# Fitting a nanobody to an arginine-rich face of NAD(P)H-hydrate epimerase

The target is NAD(P)H-hydrate epimerase from an Oscillospiraceae bacterium, an enzyme that helps repair damaged nicotinamide cofactors. The binder is a nanobody, and residues in both chains are numbered sequentially along the sequences shown.

Target sequence: MKLASAAQMKELDRQAIEERGIPSIELMERAASGIAETVAGLLPRRSGKCRTAVLCGAGNNGGDGIAAARLLHLRGIRVRAFLAGSYEKLTPDALEMTRRLSECGVELEPFDPDSADQRAWVLGADVCVDALFGVGLSRDIAPESPYAPAVDWMNESRGTVVAADIASGVAADSGRVLGRAVRADRTVTFSLA

Starting binder sequence: QVQLQESGGGLVQAGGSLRLSCAASGSISRIVRNDWDRQAPGKQRELVATIYLDGSAKYADSVKGRFTISRDNAKNTVYLQMNSLKPEDTAVYYCNAMDSVNGYDFEEYWGQGTQVTVSS

Predicted structure:
């Protein structure tokens, strides 16, 4: 399977929306379903004591993660979802998925790098989902940014790390590490072809 | 506290059908998953069918195409329709419910079981 460049992926999404009439929120639901199926496949069928953590950015890669958290919860899988970024910067689709998550009883928690509680959850999770950034990341992750601890926690976690789209901190076009990168054990990519 | 009561078991000839019911009562919050398990004498417990809140279902290979799990949310009842029954389907059938207590935790409940006996 050929991996598409960042520009190619944006064009495929545009084509799906404009030419094929697929609403953008439906593409996000499909991406989220792929993530949720991958996570569920890594857990035993009786996973009621297992923990999952979803680290989300405010963009649509984060929206995929937010939607996946809902789908995991609806399968009886314990999940906490953390927003590394500001609520005000959520894209329209990510905001809608936040609303749907809240409707099922799970809140999108602001990521707090100083929270011992959040750290214990992420480090102890059986599966972490990296939904910080996707193919659109173009700048290095600075050590002082709120994303740096999120990347570090997933790399320190004892669980399996599943990247949504591409491991955060890896440039989609080159594979180059952008300051810091998540070391993903699995990657779930969205493809229309 | 949630209490589960199975019903619909009994004796049936091979090739016949039975419909098991599992009614949930008590302090139900939101049941996100139901399972049917079975245990034949001297065998380990087997997960037979699962239904999730979104309506999707999964089955053990041994029952695919013959058994159907379904759910009536208004009655808090889950069903197992068992068609084309075989003697090897003879077992005690147990229902399970996973109730969402809050956004992060689930409580798991089991019924006491109902006997299904399939004669040749």
């Amino acid at each position: 399977m050929k991996l598409a460049s960042a520009a190619q992926m944006k064009e495929l999404d545009r084509q799906a929306i404009e030419e094929r009439g697929i609403p953008s929120i439906e593409l996000m639901e499909r991406a989220a379903s792929g993530i949720a199926e991958t996570v569920a496949g890594l857990l035993p069928r009786r996973s009621g004591k297992c923990r999952t953590a979803v680290l989300c950015g405010a963009g649509n890669n984060g929206g995929d993660g937010i939607a996946a958290a809902r789908l995991l919860h609806l399968r009886g899988i314990r999940v906490r979802a953390f927003l590394a970024g500001s609520y005000e910067k959520l894209t329209p689709d990510a905001l809608e998925m936040t609303r749907r998550l809240s409707e099922c009883g799970v809140e999108l928690e602001p990521f707090d790098p100083d929270s011992a509680d959040q750290r214990a959850w992420v480090l102890g999770a059986d599966v972490c989902v990296d939904a910080l950034f996707g193919v659109g990341l173009s700048r290095d992750i600075a050590p002082e940014s709120p994303y740096a601890p999120a990347v570090d926690w997933m790399n320190e976690s004892r669980g399996t790390v599943v990247a949504a789209d591409i491991a955060s901190g890896v440039a989609a076009d080159s594979g180059r590490v952008l300051g810091r990168a998540v070391r993903a054990d699995r990657t779930v990519t969205f493809s229309l072809a | 506290q949630v209490q589960l009561q199975e019903s619909g078991g009994g004796l049936v000839q091979a090739g016949g059908s039975l419909r098991l019911s599992c009614a949930a009562s008590g302090s139900i919050s939101r049941i996100v998953r139901n399972d049917w398990d079975r245990q034949a004498p001297g065998k380990q417990r087997e997960l037979v069918a699962t239904i999730y809140l979104d309506g999707s279902a999964k089955y053990a290979d041994s029952v695919k195409g013959r058994f159907t799990i379904s759910r009536d949310n208004a009655k808090n009842t889950v069903y197992l329709q068992m068609n084309s029954l075989k003697p090897e389907d003879t077992a005690v059938y147990y229902c399970n419910a996973m109730d969402s207590v809050n956004g992060y935790d689930f409580e798991e409940y089991w019924g006491q079981g109902t006997q299904v006996t399939v004669s040749s």

Everything here is computed, not measured: the structures are models, and each binding change reflects how a structure prediction model scores that variant's interface.

The site on the target is strongly basic, with Arg45, Arg46, Arg75, Arg78 and Arg80 set around His73, Leu74 and Gly76. The starting binder answers with acids: Asp35 and Asp37 form salt bridges with target Arg46, and Asp105 with Arg78. Phe106, in CDR3, packs across His73, Gly76, Ile77 and Arg78. Tyr52 in CDR2 lies on Arg75, while framework Leu47 and Trp110 cover Arg45 and Arg46. Each mutant below is compared with the parent, the best design so far.

## G103H

Gly103 sits in CDR3, where it lightly touches target His73, Gly105 and Val106. This edit gives it an imidazole side chain. It seems that G103H, when placed in the parent, is strongly unfavorable to predicted binding. The model no longer settles on a reliable placement, so there are no new contacts to read. A likely reason is bulk, since glycine has no side chain to accommodate. The parent stays as it was.

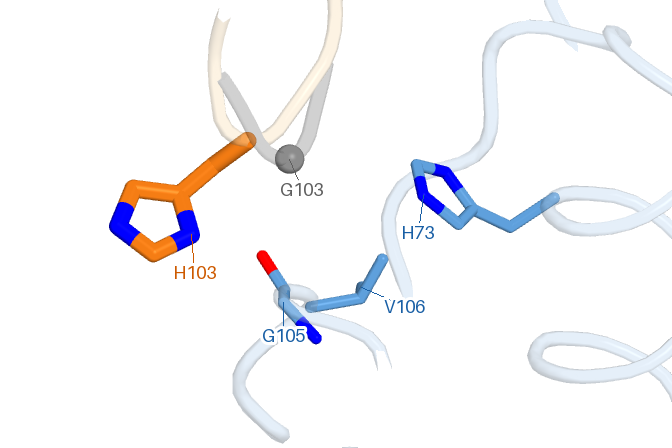
Close-up of G103H with target His73, Gly105 and Val106; the old side chain is gray, the new one orange and the target blue. These views use one predicted model apiece and draw its polar contacts as dashes; the text counts only contacts that most of the models share.

## R33N and K58E

Arg33 in CDR1 uses its side chain to hydrogen-bond to the backbone of target Arg45, despite the like charges of Arg45 and Arg46 nearby. Lys58 in CDR2 grazes Glu37 and Arg45. The short version for R33N with K58E: likely much worse binding. The predicted pose is too uncertain to interpret. Asparagine is shorter than arginine and may not reach the same backbone, but the two edits arrive together and can't be separated. Neither is kept.

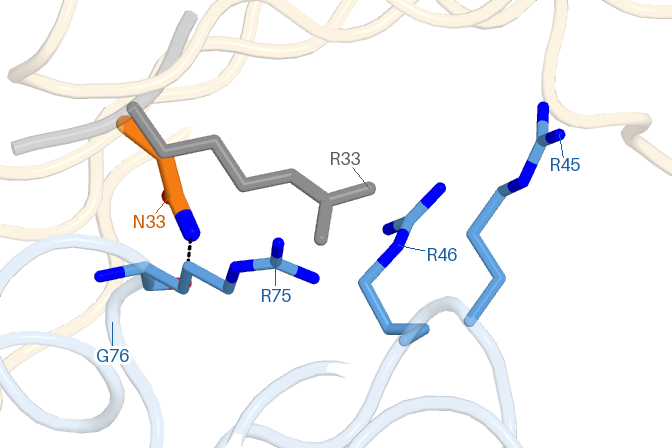
Close-up of R33N with target Arg45, Arg46, Arg75 and Gly76.

## V32L, R33E and F106S

Val32 lightly touches target His73, Leu74 and Gly76; Arg33 holds the Arg45 backbone; Phe106 packs on His73, Gly76, Ile77 and Arg78. If the binder is given all three edits, it will likely bind the target much worse. Again the model offers no dependable arrangement. Replacing a large aromatic ring with small, polar serine plausibly costs packing, though this mutant can't say which edit matters most. The parent is unchanged.

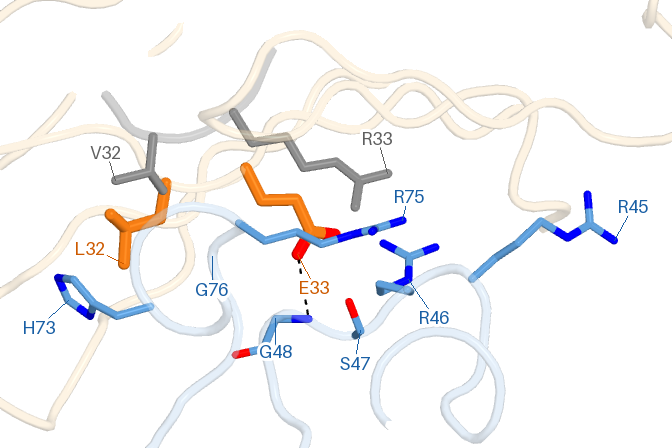
Close-up of R33E and V32L with target Arg45, Arg46, Ser47, Gly48, His73, Arg75 and Gly76.

## R30L

Arg30 in CDR1 hydrogen-bonds through its side chain to the backbone of target Glu103 and Cys104, and also packs on Cys104. Here leucine replaces it. It seems that R30L, when placed in the parent, is strongly favorable to predicted binding. Yet Leu30 makes only slight contact with target Leu74, so the visible contacts don't explain the gain. One possibility is that the basic site tolerates an uncharged side chain better than another arginine. R30L is carried forward.

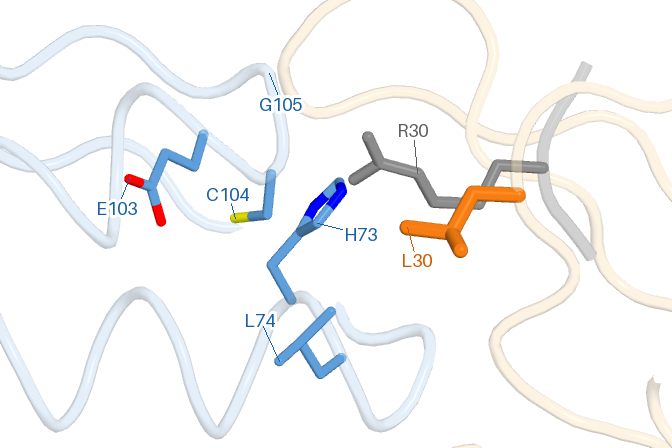
Close-up of R30L with target His73, Leu74, Glu103, Cys104 and Gly105.

## L30G

The same position is now stripped to glycine, removing the side chain that grazes target Leu74. The short version for L30G: likely much worse binding. No trustworthy pose emerges. Glycine lacks leucine's nonpolar surface and leaves the loop more flexible, which may both matter, but so light a contact doesn't account for so large a loss. Leu30 stays in the parent.

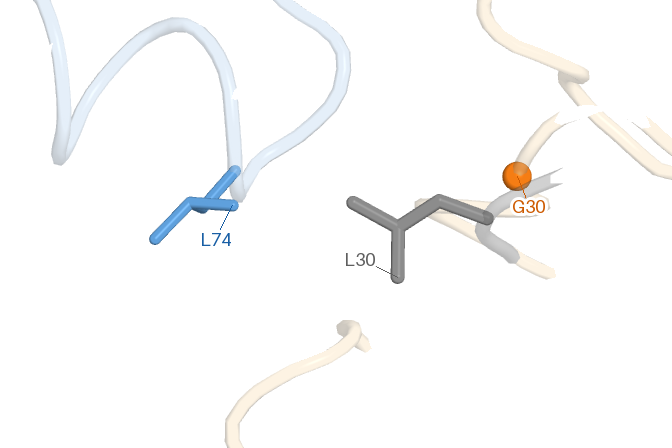
Close-up of L30G with target Leu74.

## Y52R

Tyr52 in CDR2 lays its ring against target Arg75, and this edit swaps it for arginine. If the binder is given Y52R, it will likely bind the target much worse. The modelled interface loses its definition, so Arg52 has no contacts worth listing. Placing a positive charge where the neighbor is Arg75, while giving up the aromatic ring, probably explains much of this. The parent keeps Tyr52.

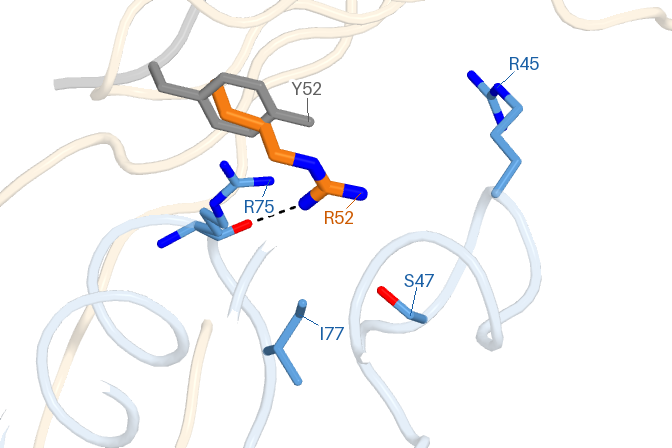
Close-up of Y52R with target Arg45, Ser47, Arg75 and Ile77.

## R33T

Arg33 still hydrogen-bonds to the backbone of target Arg45, with the like charge of Arg46 close by. This mutant changes that residue alone, to threonine. It seems that R33T, when placed in the parent, is strongly unfavorable to predicted binding. The placement becomes unreliable. Threonine is much shorter, so it probably can't replace arginine's long reach to the backbone. Arg33 remains.

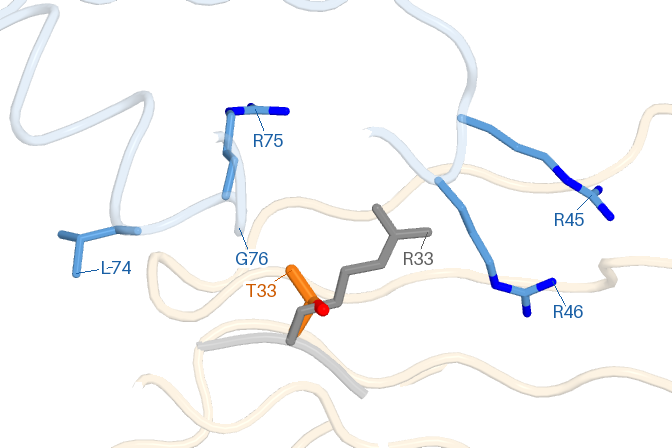
Close-up of R33T with target Arg45, Arg46, Leu74, Arg75 and Gly76.

## L53I and K58Y

Both edits fall in CDR2. Leu53 lightly touches target Leu74, and Lys58 sits near Arg75, positive beside positive. The short version for L53I with K58Y: likely better binding. Ile53 now packs on Leu74, and Tyr58 packs on Arg45. Trading a repelling charge for an aromatic ring is a sensible explanation at position 58, but the two edits share the credit. Both join the parent.

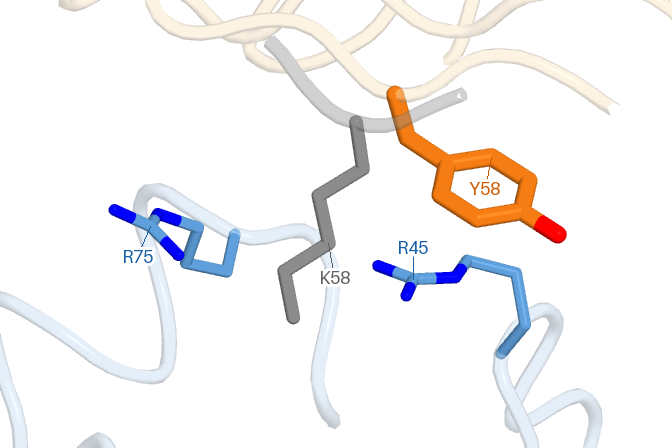
Close-up of K58Y with target Arg45 and Arg75.

## Y52E, I53Y and D54W

In the parent, Tyr52 packs on target Arg75, Ile53 packs on Leu74, and Asp54 forms a salt bridge with Arg75. If the binder is given these three edits, it will likely bind the target worse. Glu52 both packs on Arg75 and forms a salt bridge with it, while Tyr53 and Trp54 pack on Leu74. The acid has in effect moved from position 54 to 52, and the likely cost is the aromatic ring on Arg75. The edits can't be judged singly, and none is kept.

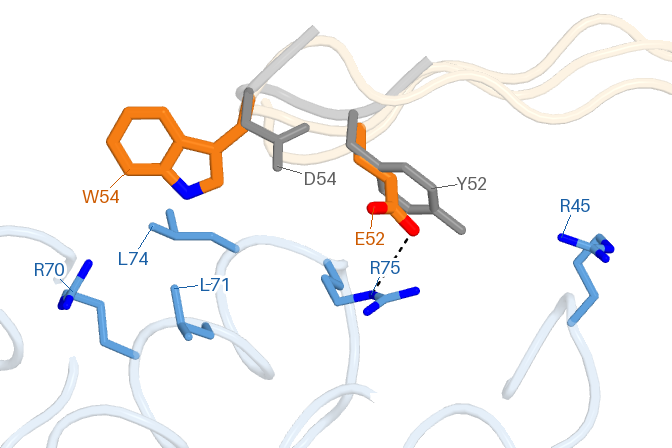
Close-up of Y52E and D54W with target Arg45, Arg70, Leu71, Leu74 and Arg75.

## R33N, S100N and Y104F

Arg33 holds the backbone of target Arg45, Ser100 in CDR3 hydrogen-bonds to His73, and Tyr104 packs on Arg80 and Trp121. It seems that this trio, when placed in the parent, is strongly unfavorable to predicted binding. The model can't fix the binder in place with confidence. Loss of Arg33's long, polar side chain is a reasonable suspect, given R33T, but the contributions of the other two remain unknown. The parent stands.

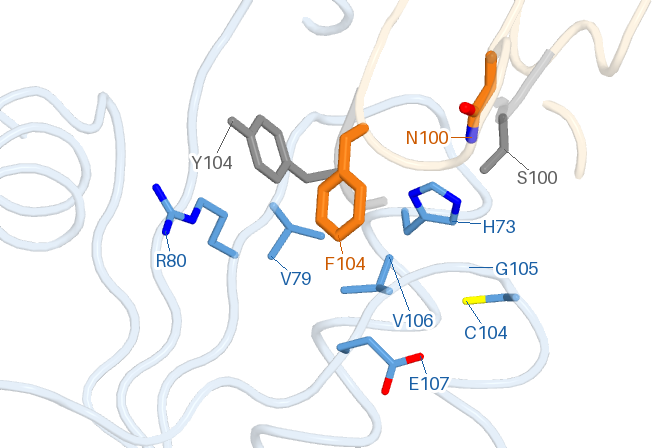
Close-up of Y104F and S100N with target His73, Val79, Arg80, Cys104, Gly105, Val106 and Glu107.

## Y52D

Tyr52, packed on target Arg75, becomes aspartate, with nothing else altered. The short version for Y52D: likely much worse binding. Asp52 still packs on Arg75, but Asp54 loses its salt bridge with that same arginine. Opposite charge alone doesn't seem to make up for the missing aromatic surface. Tyr52 stays.

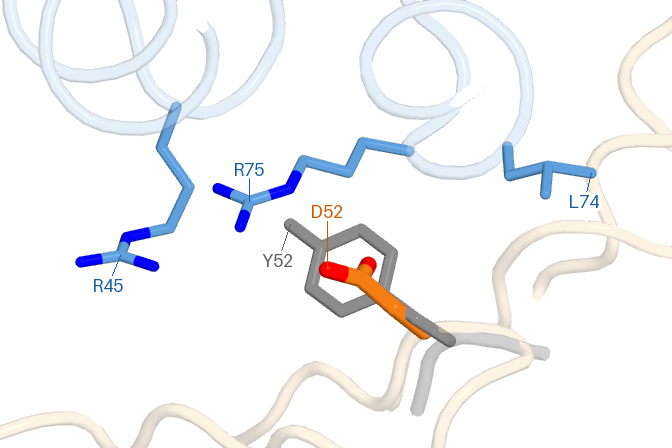
Close-up of Y52D with target Arg45, Leu74 and Arg75.

## M98R, D99Q and N102G

These edits lie in CDR3. Met98 packs on target Gly76, while Asp99 and Asn102 have no lasting contact with the target. If the binder is given all three, it will likely bind the target better. Arg98 keeps the packing on Gly76 and adds side-chain hydrogen bonds to the backbone of Gly48 and Gly76. Gln99 still makes no steady contact, and Gly102 just grazes Gly105. Arg98's new polar contacts are the likeliest source of the gain, though not an isolated one. All three edits enter the parent.

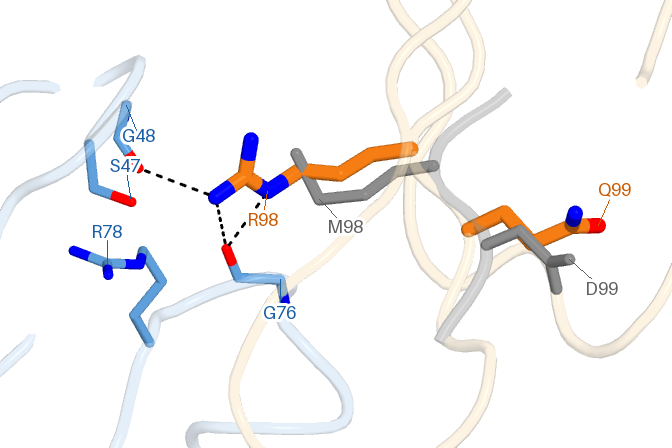
Close-up of M98R and D99Q with target Ser47, Gly48, Gly76 and Arg78.

## Y104W

Tyr104 packs on target Arg80 and Trp121, and tryptophan offers a larger ring system in its place. It seems that Y104W, when placed in the parent, is inconsequential for predicted binding. Trp104 keeps both contacts and adds packing on Arg78. Both side chains are aromatic, which may be what counts here; the extra surface brings no clear benefit. The parent keeps tyrosine.

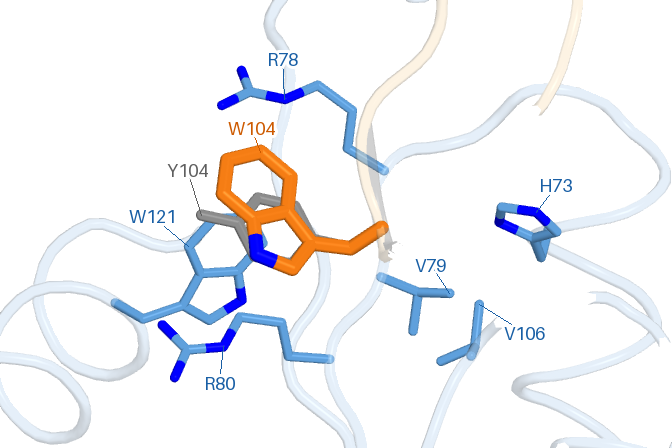
Close-up of Y104W with target His73, Arg78, Val79, Arg80, Val106 and Trp121.

## R98Q and S100H

Arg98 hydrogen-bonds to the backbone of target Gly48 and Gly76 and packs on Gly76; Ser100 hydrogen-bonds to and packs on His73. The short version for R98Q with S100H: likely worse binding. Gln98 only skims Gly76. His100 keeps both interactions with His73 and adds packing on Gly105, but binder Gly103 loses its backbone-to-backbone hydrogen bond with Gly105. Glutamine's shorter side chain probably gives up what Arg98 reaches, though S100H may contribute. Neither edit is adopted.

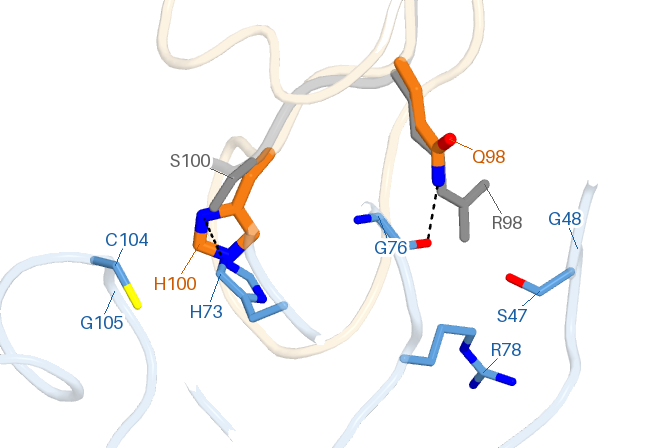
Close-up of S100H and R98Q with target Ser47, Gly48, His73, Gly76, Arg78, Cys104 and Gly105.

## R98Q and F106E

R98Q returns, now alongside an edit to Phe106, which packs on target His73, Gly76, Ile77 and Arg78. If the binder is given both, it will likely bind the target much worse. No firm pose survives to show new contacts. Glutamate could in principle attract Arg78, but it lacks the nonpolar ring, a probable part of the loss. The parent is retained.

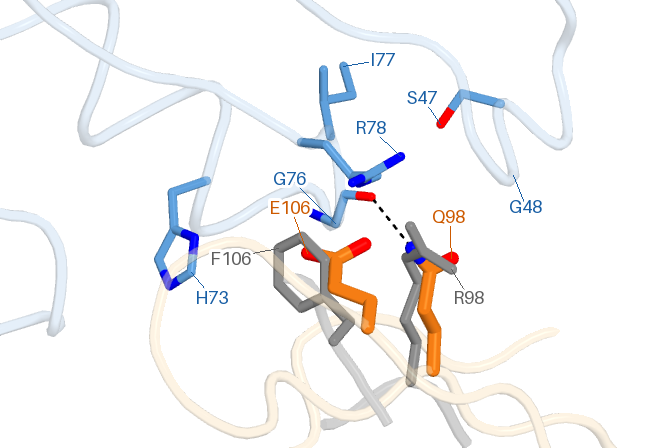
Close-up of F106E and R98Q with target Ser47, Gly48, His73, Gly76, Ile77 and Arg78.

## Y58M, R98P and S100I

Tyr58 packs on target Arg45, Arg98 holds the backbone of Gly48 and Gly76, and Ser100 hydrogen-bonds to and packs on His73. It seems that these edits together, when placed in the parent, are unfavorable to predicted binding. Met58 makes slight contact with Arg45, Pro98 has no steady contact, and Ile100 packs on His73 without the hydrogen bond. Binder Glu108 gains packing on Arg46, but the Gly103–Gly105 backbone hydrogen bond disappears. Lost polar contacts probably outweigh that gain. None of the three is kept.

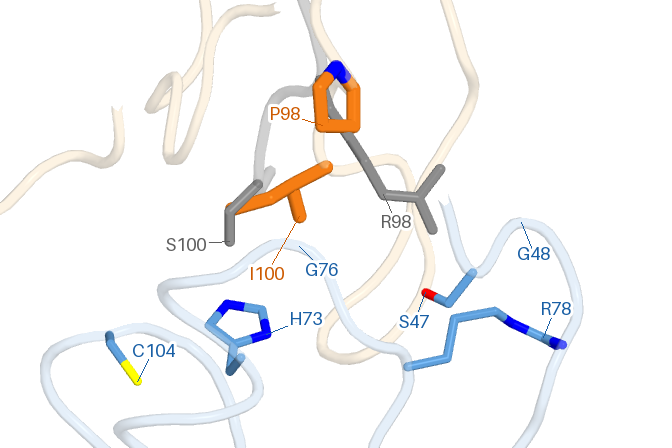
Close-up of R98P and S100I with target Ser47, Gly48, His73, Gly76, Arg78 and Cys104.

## The final design

The best design is therefore the parent carrying R30L, L53I, K58Y, M98R, D99Q and N102G. It is predicted to bind much better than the starting design.

Final binder sequence: QVQLQESGGGLVQAGGSLRLSCAASGSISLIVRNDWDRQAPGKQRELVATIYIDGSAYYADSVKGRFTISRDNAKNTVYLQMNSLKPEDTAVYYCNARQSVGGYDFEEYWGQGTQVTVSS

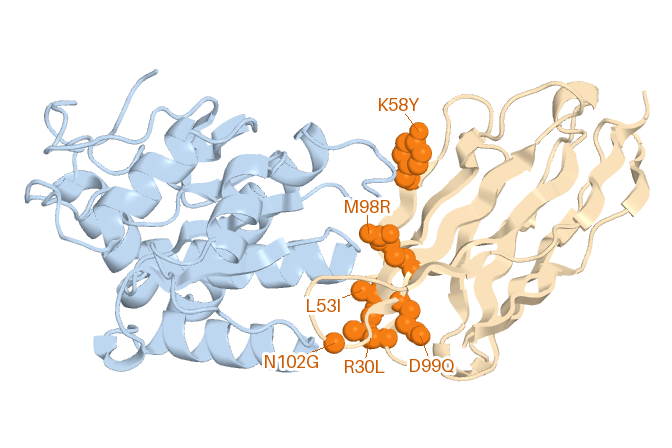
The whole final complex, with the target pale blue, the binder pale orange and the side chains that differ from the start shown as orange spheres.

## What this target wants from a binder

The predictions favor meeting this basic surface with acids, aromatic rings and a few well-placed long side chains. Asp35 and Asp37 pair with target Arg46, and Asp105 with Lys49 and Arg78; these acids are never edited, so their value is inferred from contacts alone.

Position 52 favors an aromatic ring on Arg75: arginine and aspartate each fare much worse alone, and glutamate fares worse in company. Position 58 appears to suit tyrosine over lysine, and position 104 accepts tyrosine or tryptophan. Phe106 looks important for its broad packing, though its replacements are tested only alongside other edits.

Positive charge is not always a fault. Arg33 seems needed for its hold on the Arg45 backbone, and Arg98 probably helps by reaching Gly48 and Gly76. At position 30, however, leucine is favored over both arginine and glycine. Nearby, a branched nonpolar residue at 53 suits Leu74.

Position 103 is best left as glycine, and Ser100 is a sensible residue to keep beside His73, with less certainty. The main things to avoid are shortening Arg33, stripping the ring from position 52 and adding bulk at 103.